Fitting a two-helix minibinder to an MmcQ/YjbR family protein

A phenylalanine on a loop of the target meets both helices of a 79-residue minibinder, offering an aromatic surface in a site rich in charged side chains. The target is an MmcQ/YjbR family DNA-binding protein from Bacteroidota. All structures and outcomes here are computed predictions and may not reflect real binding.

Target sequence: MDVFYSPYLNFLRQTVEHLPAVTEKLCFETPAFYVNDKLFARIREDGETLVINTEERDKWIEEDPDTFYITDHYLKSKYMLISLSSVKQVTLKELLTRAWKNRAPKKLLKLFEENNE

Starting binder sequence: MTEKERTLEILFAELIELVDAGTDVYVKLSDVEDALDASSSGKERERLEAEKARLKAQLDEAQEKIRVVVEAIRAVEAQ

Predicted structure:
Amino acid sequence: MDVFYSPYLNFLRQTVEHLPAVTEKLCFETPAFYVNDKLFARIREDGETLVINTEERDKWIEEDPDTFYITDHYLKSKYMLISLSSVKQVTLKELLTRAWKNRAPKKLLKLFEENNE
Amino acid sequence: MTEKERTLEILFAELIELVDAGTDVYVKLSDVEDALDASSSGKERERLEAEKARLKAQLDEAQEKIRVVVEAIRAVEAQ
């Protein structure tokens, strides 16, 4: 794959910019976001779907199954899929922040919450 | 649609499926490594080490399948 393109990549980068200790590197073929070397979000090869860590998957899917869903591959994991074309930007920012919190070490999370960032 | 475009469409669909499967293996392996770091003893640790080895083998297999499909896509793009 010579060139990966997603119209959402720059927005994702901006959305996670306020989160400390985030690194961006490839997960297989596409950009992904990590904290403490733990994956919390990756863009699928279609450039339009986000795979994201979540503790509240059933809630999101029930509220908007056209936007939030899973495939059979993720049934036993704490991940879901988001259609980037249909998710509201405010909701996506909230979900990315929560995914980061789920994977961040407790020390880092405590510092983040004390600074309100 | 050209035959080249149809072939690429099929290969990209396969790539997405393979990477979804590989991502699941990757995150499960990460969870097992966290459980091992939390210090289990006895049979629980032995079970987790066996599961880690199984998941590492599955990840290696997924990476090889992905590599093959990526090479196929590149070969078609070069035609």

That phenylalanine, target F28, touches V19 on binder helix 1 and L59, Q63 and I66 on helix 2. Helix 1 also runs past target R44, E45, H73 and Y74 and reaches K38. The starting binder is the first working design, the best so far against which each replacement is judged.

The first design makes the replacement L59F in helix 2, where leucine rests against target F28. The binder is predicted to hold the target about as tightly as before. The new ring also meets F28, while binder T23 and I66 lose contact with target R42 and E29, respectively. An aromatic pair seems to offer no net advantage, and leucine stays.

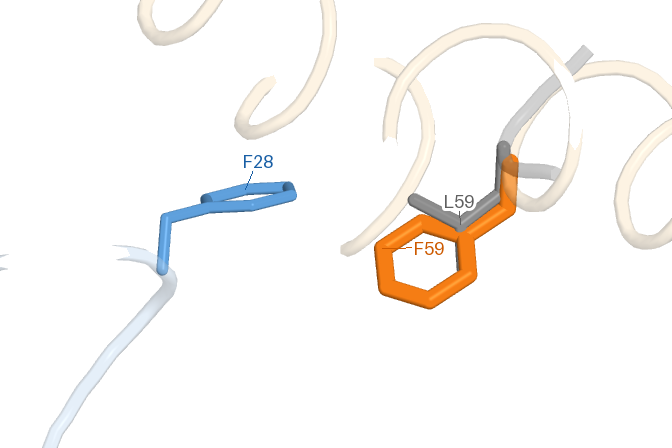
L59F beside target F28, with the old side chain gray, the new one orange and target residues blue. The close-ups each come from a single predicted structure, whose polar contacts are dashed; the text follows the consensus of the predictions, so the two can differ.

R74K changes a helix 2 arginine that grazes target M1 and D2. Predicted binding holds steady. Lysine grazes only M1, so the exchange probably disturbs little while preserving the charge.

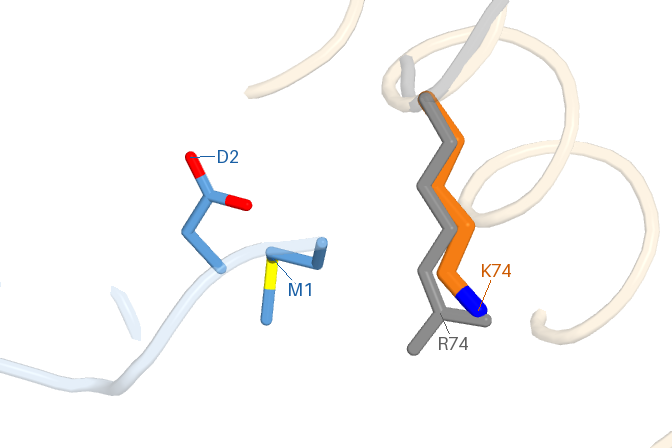
R74K with target M1 and D2.

V70L enlarges a helix 2 valine that lies against target E29. In the model this makes little difference. Leucine keeps that contact while binder I66 loses its own with E29, and the extra carbon finds no new partner.

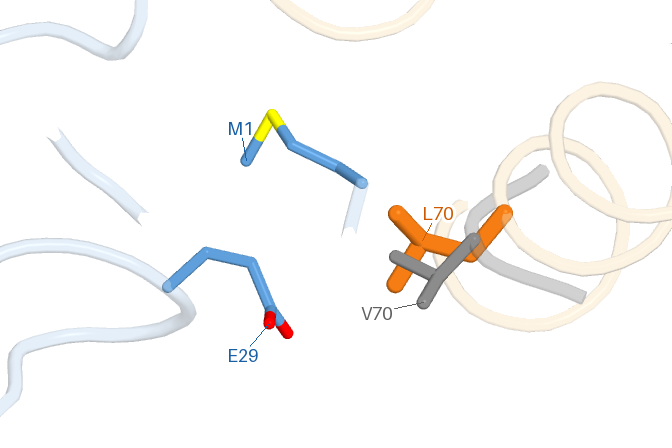
V70L with target M1 and E29.

V70Y puts a phenol ring in place of the same valine beside target E29. The computed verdict is neutral. Tyrosine also touches E29, and binder I66 again lets go of it, suggesting that bulk can fit here without being rewarded.

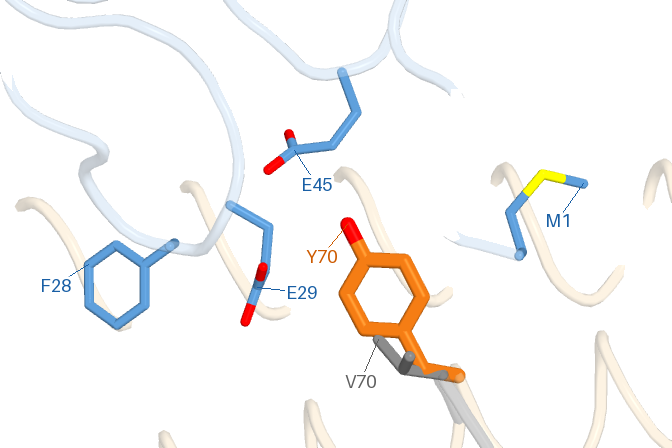
V70Y with target M1, F28, E29 and E45.

I66Y replaces the helix 2 isoleucine that spans target F28 and E29. Predicted binding is impaired. Tyrosine keeps both contacts and hydrogen bonds to E29, but binder L15, T23 and V70 lose their respective contacts with target E45, R42 and E29. The larger ring may unsettle the wider fit.

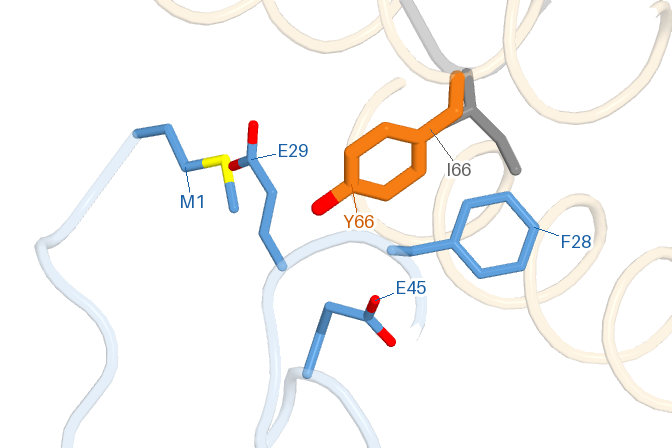
I66Y with target M1, F28, E29 and E45.

V70F returns to the binder valine that touches target E29. The expected effect on binding is unfavorable. Phenylalanine lies against target V3 instead, and binder I66 also leaves E29. Since the similarly sized tyrosine is tolerated, bulk alone cannot explain the loss.

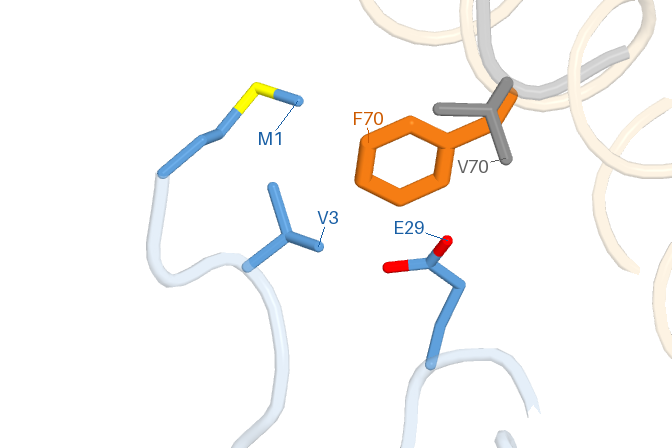
V70F with target M1, V3 and E29.

I66K introduces a positive charge where isoleucine touches target F28 and E29. The binder is predicted to hold on more loosely than the working design. Lysine retains both contacts and forms a salt bridge with E29, but binder L59 leaves F28. As with tyrosine here, a longer side chain may cost more in fit than its polar bond repays.

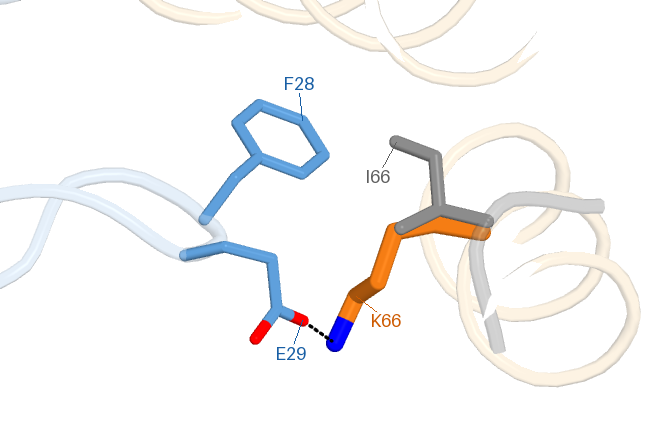
I66K with target F28 and E29.

V70N exchanges the valine beside target E29 for a small amide. Modelled binding stays level. Asparagine only brushes E29, and binder T23 and I66 lose contact with target R42 and E29. Close packing on E29 thus seems dispensable, which leaves the V70F result without a clear explanation.

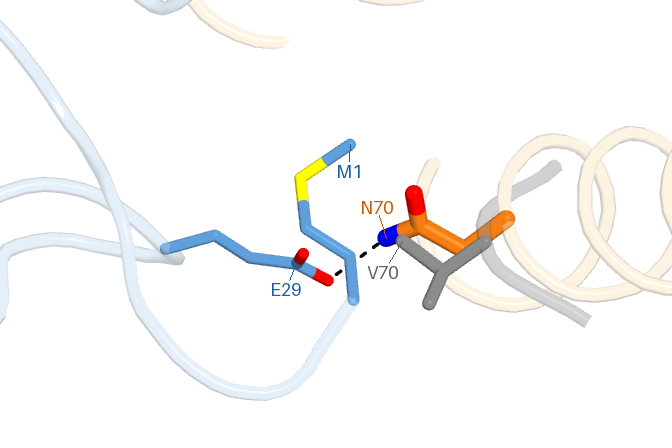
V70N with target M1 and E29.

In helix 1, I16S shortens an isoleucine that lies against target R44 and D46. The computed result is roughly even. Serine hydrogen bonds to target E45, binder D20 and T23 form polar bonds with target R42, and binder Y26 bonds to the backbone of target D37. These gains may simply offset the lost packing.

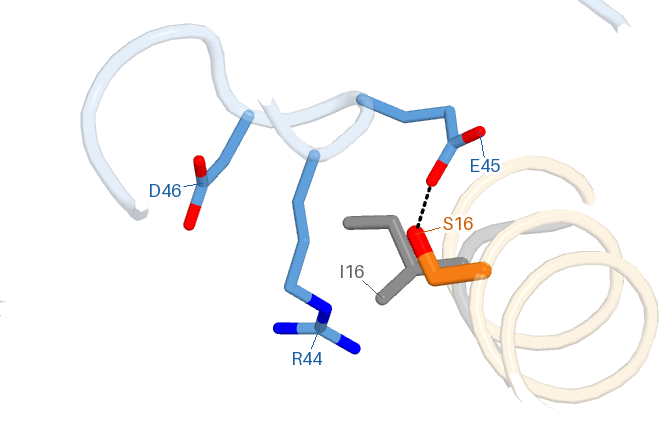
I16S with target R44, E45 and D46.

I66A trims the helix 2 isoleucine over target F28 and E29 to a methyl side chain. The prediction is neither gain nor loss. Alanine scarcely reaches either residue, but binder I16, A62 and I73 gain contacts with target E45, F28 and V3, respectively. The interface seems to absorb a smaller residue here more readily than a longer one. The starting binder remains the working design.

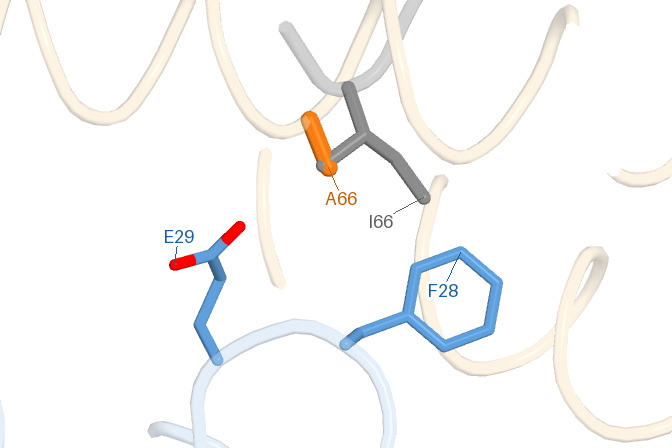
I66A with target F28 and E29.

V19N places an amide in helix 1, where valine sits against target F28 and E45. Predicted binding is severely impaired. The model finds no reliable placement for the binder, so there are no new contacts to interpret. One possibility is that the amide has neither the room nor the hydrogen bonding geometry it needs.

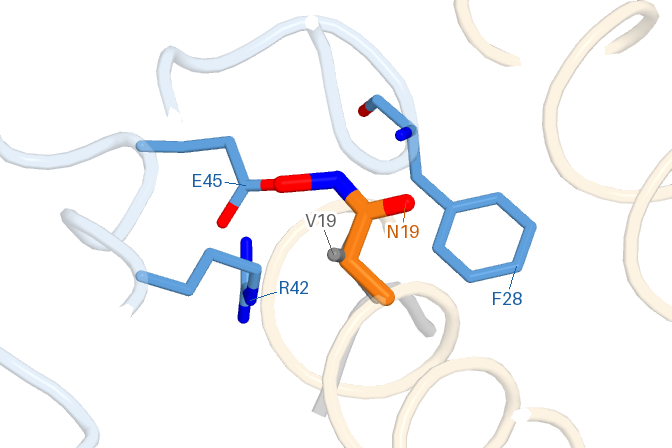
V19N with target F28, R42 and E45.

Farther along helix 1, S30Q lengthens a serine that only just reaches target K38 and R103. The predicted effect on binding is favorable. Glutamine lies against K38 and hydrogen bonds to R103 and to the backbone of target D37 and L39. Binder Y26 also gains contact with target C27, and binder D34 forms a salt bridge with R103. The likely advantage is reach, combined with an amide that both donates and accepts hydrogen bonds. S30Q enters the working design.

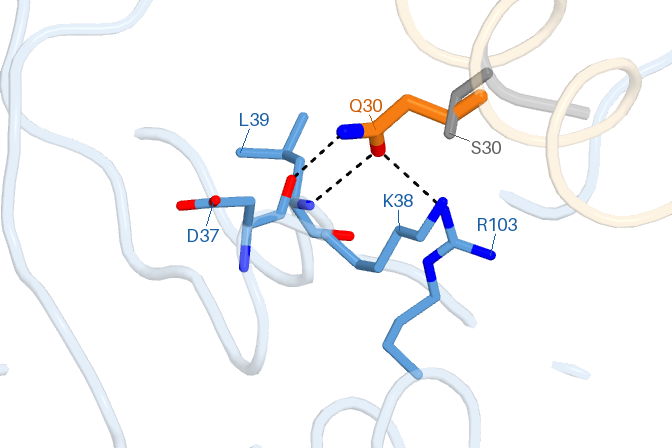
S30Q with target D37, K38, L39 and R103.

On this background, V19K replaces the valine against target F28 and E45 with a long, charged side chain. The binder is expected to hold on less tightly than the working design. Lysine forms salt bridges with target E29 and E45 and bonds to the F28 backbone. However, binder L15, I16 and L59 lose their respective contacts with target E45, D46 and F28, although I16 picks up E45. Making room for lysine may outweigh the benefit of paired charges.

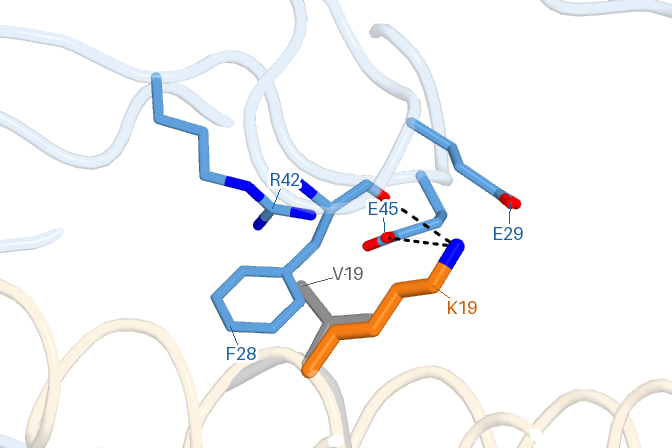
V19K with target F28, E29, R42 and E45.

V19G removes the side chain that touches target F28 and E45 altogether. Predicted binding improves greatly over the working design. Glycine itself only grazes target F28, R42 and E45, but binder I16 gains contact with E45, binder V70 meets target V3, and binder R74 forms a salt bridge with target D2. In exchange, binder A21 and Q30 stop packing against target H73 and K38, and binder D31 loses a salt bridge with target R103. Glycine usually destabilizes a helix, yet here the freed space may let both helices settle better against the target. V19G joins S30Q in the working design.

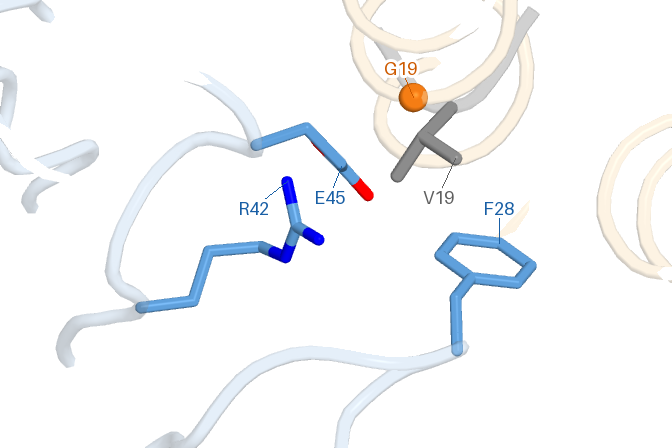
V19G with target F28, R42 and E45.

E17D shortens a helix 1 glutamate that both touches and hydrogen bonds to target H73. In the model, binding looks much the same. Aspartate keeps the bond without the packing, and binder Y26 shifts from target C27 to Y34. Either carboxylate apparently serves, and glutamate stays.

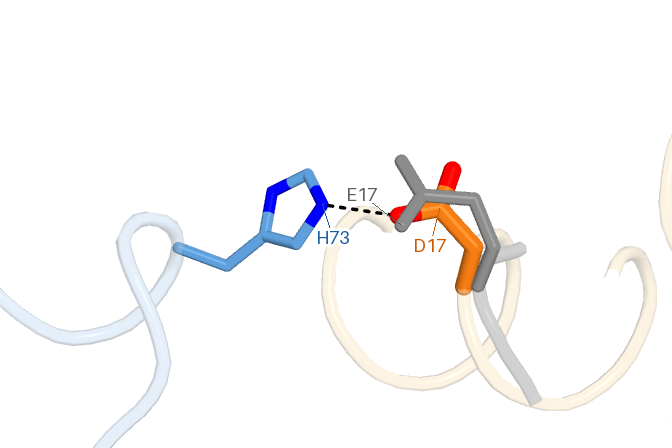
E17D with target H73.

L15R puts a positive charge where a helix 1 leucine rests against target E45. The computed verdict is a loss. Arginine touches E45 without forming a salt bridge and bonds to the backbone of target V3. Binder F12 and I16 lose contact with V3 and target R44, while binder Y26 moves from target C27 to F28. The long side chain may displace its neighbors.

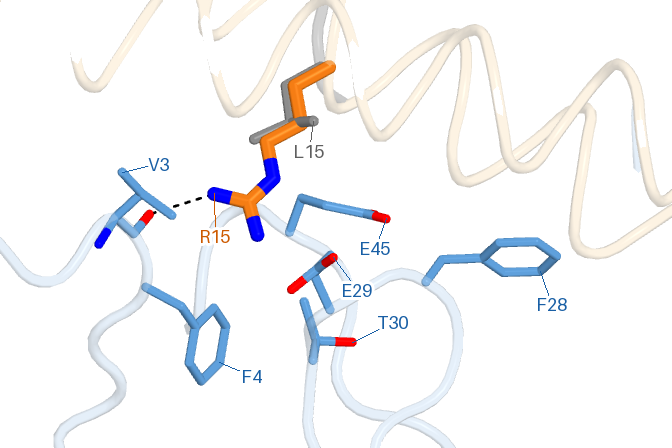
L15R with target V3, F28, E29 and E45.

L15N substitutes a compact amide for the same leucine beside target E45. Predicted binding is essentially unchanged. Asparagine still touches E45, although binder F12 leaves target V3 and binder Q30 loses its bond to target R103. Size may matter more than hydrophobicity here. Leucine is retained.

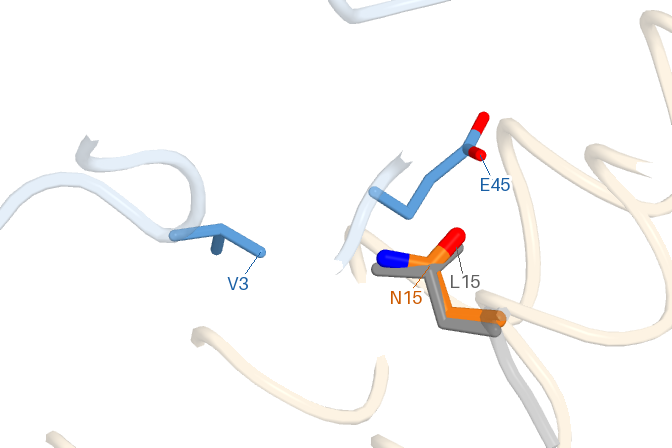
L15N with target V3 and E45.

V27I adds a carbon to the helix 1 valine against target Y79. The expected effect on binding is neutral. Isoleucine touches target S77 as well as Y79, while binder I16 loses contact with target R44. The changes may cancel, and valine stays.

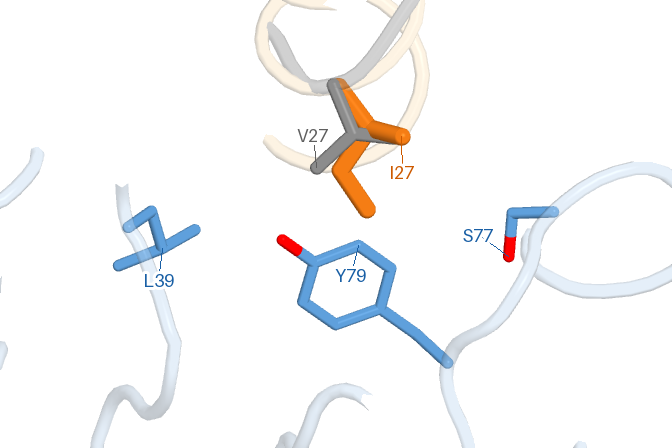
V27I with target L39, S77 and Y79.

The best design overall carries S30Q and V19G and is predicted to bind far better than the starting binder, with a confidently modelled interface.

Final binder sequence: MTEKERTLEILFAELIELGDAGTDVYVKLQDVEDALDASSSGKERERLEAEKARLKAQLDEAQEKIRVVVEAIRAVEAQ

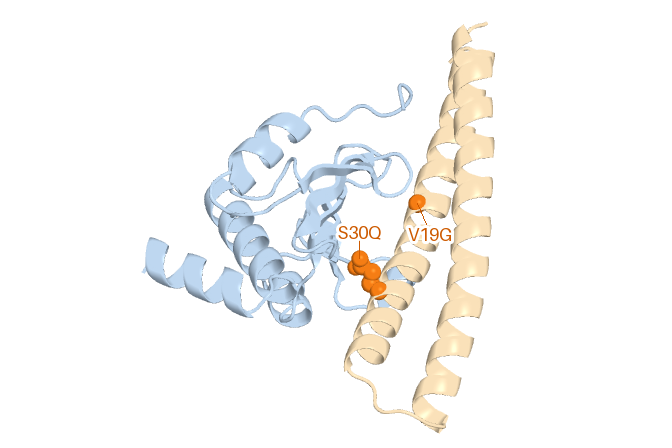
The final complex, with the target pale blue, the binder pale orange and the replacements V19G and S30Q marked by orange spheres.

The predictions favor a binder whose first helix carries most of the polar interactions. Acidic side chains pair E17 with target H73, D20 with target R44 and Y74, and D34 with target K38 and R103, while the hydroxyl of binder T23 bonds to target R42. Binder I16, Y26 and V27 add packing. On helix 2, L59, Q63 and I66 gather around target F28, V70 and I73 cover target V3, and R74 pairs with target D2.

Among the replacements tried, the clearest preferences are for glycine at binder position 19, leaving room beside target F28 and E45, and glutamine at position 30, long enough to hydrogen bond to the target backbone and R103. The predictions disfavor asparagine or lysine at binder position 19, tyrosine or lysine at 66, arginine at 15 and phenylalanine at 70. Around target F28, E29 and E45, they appear to reward a good overall fit more than an added salt bridge.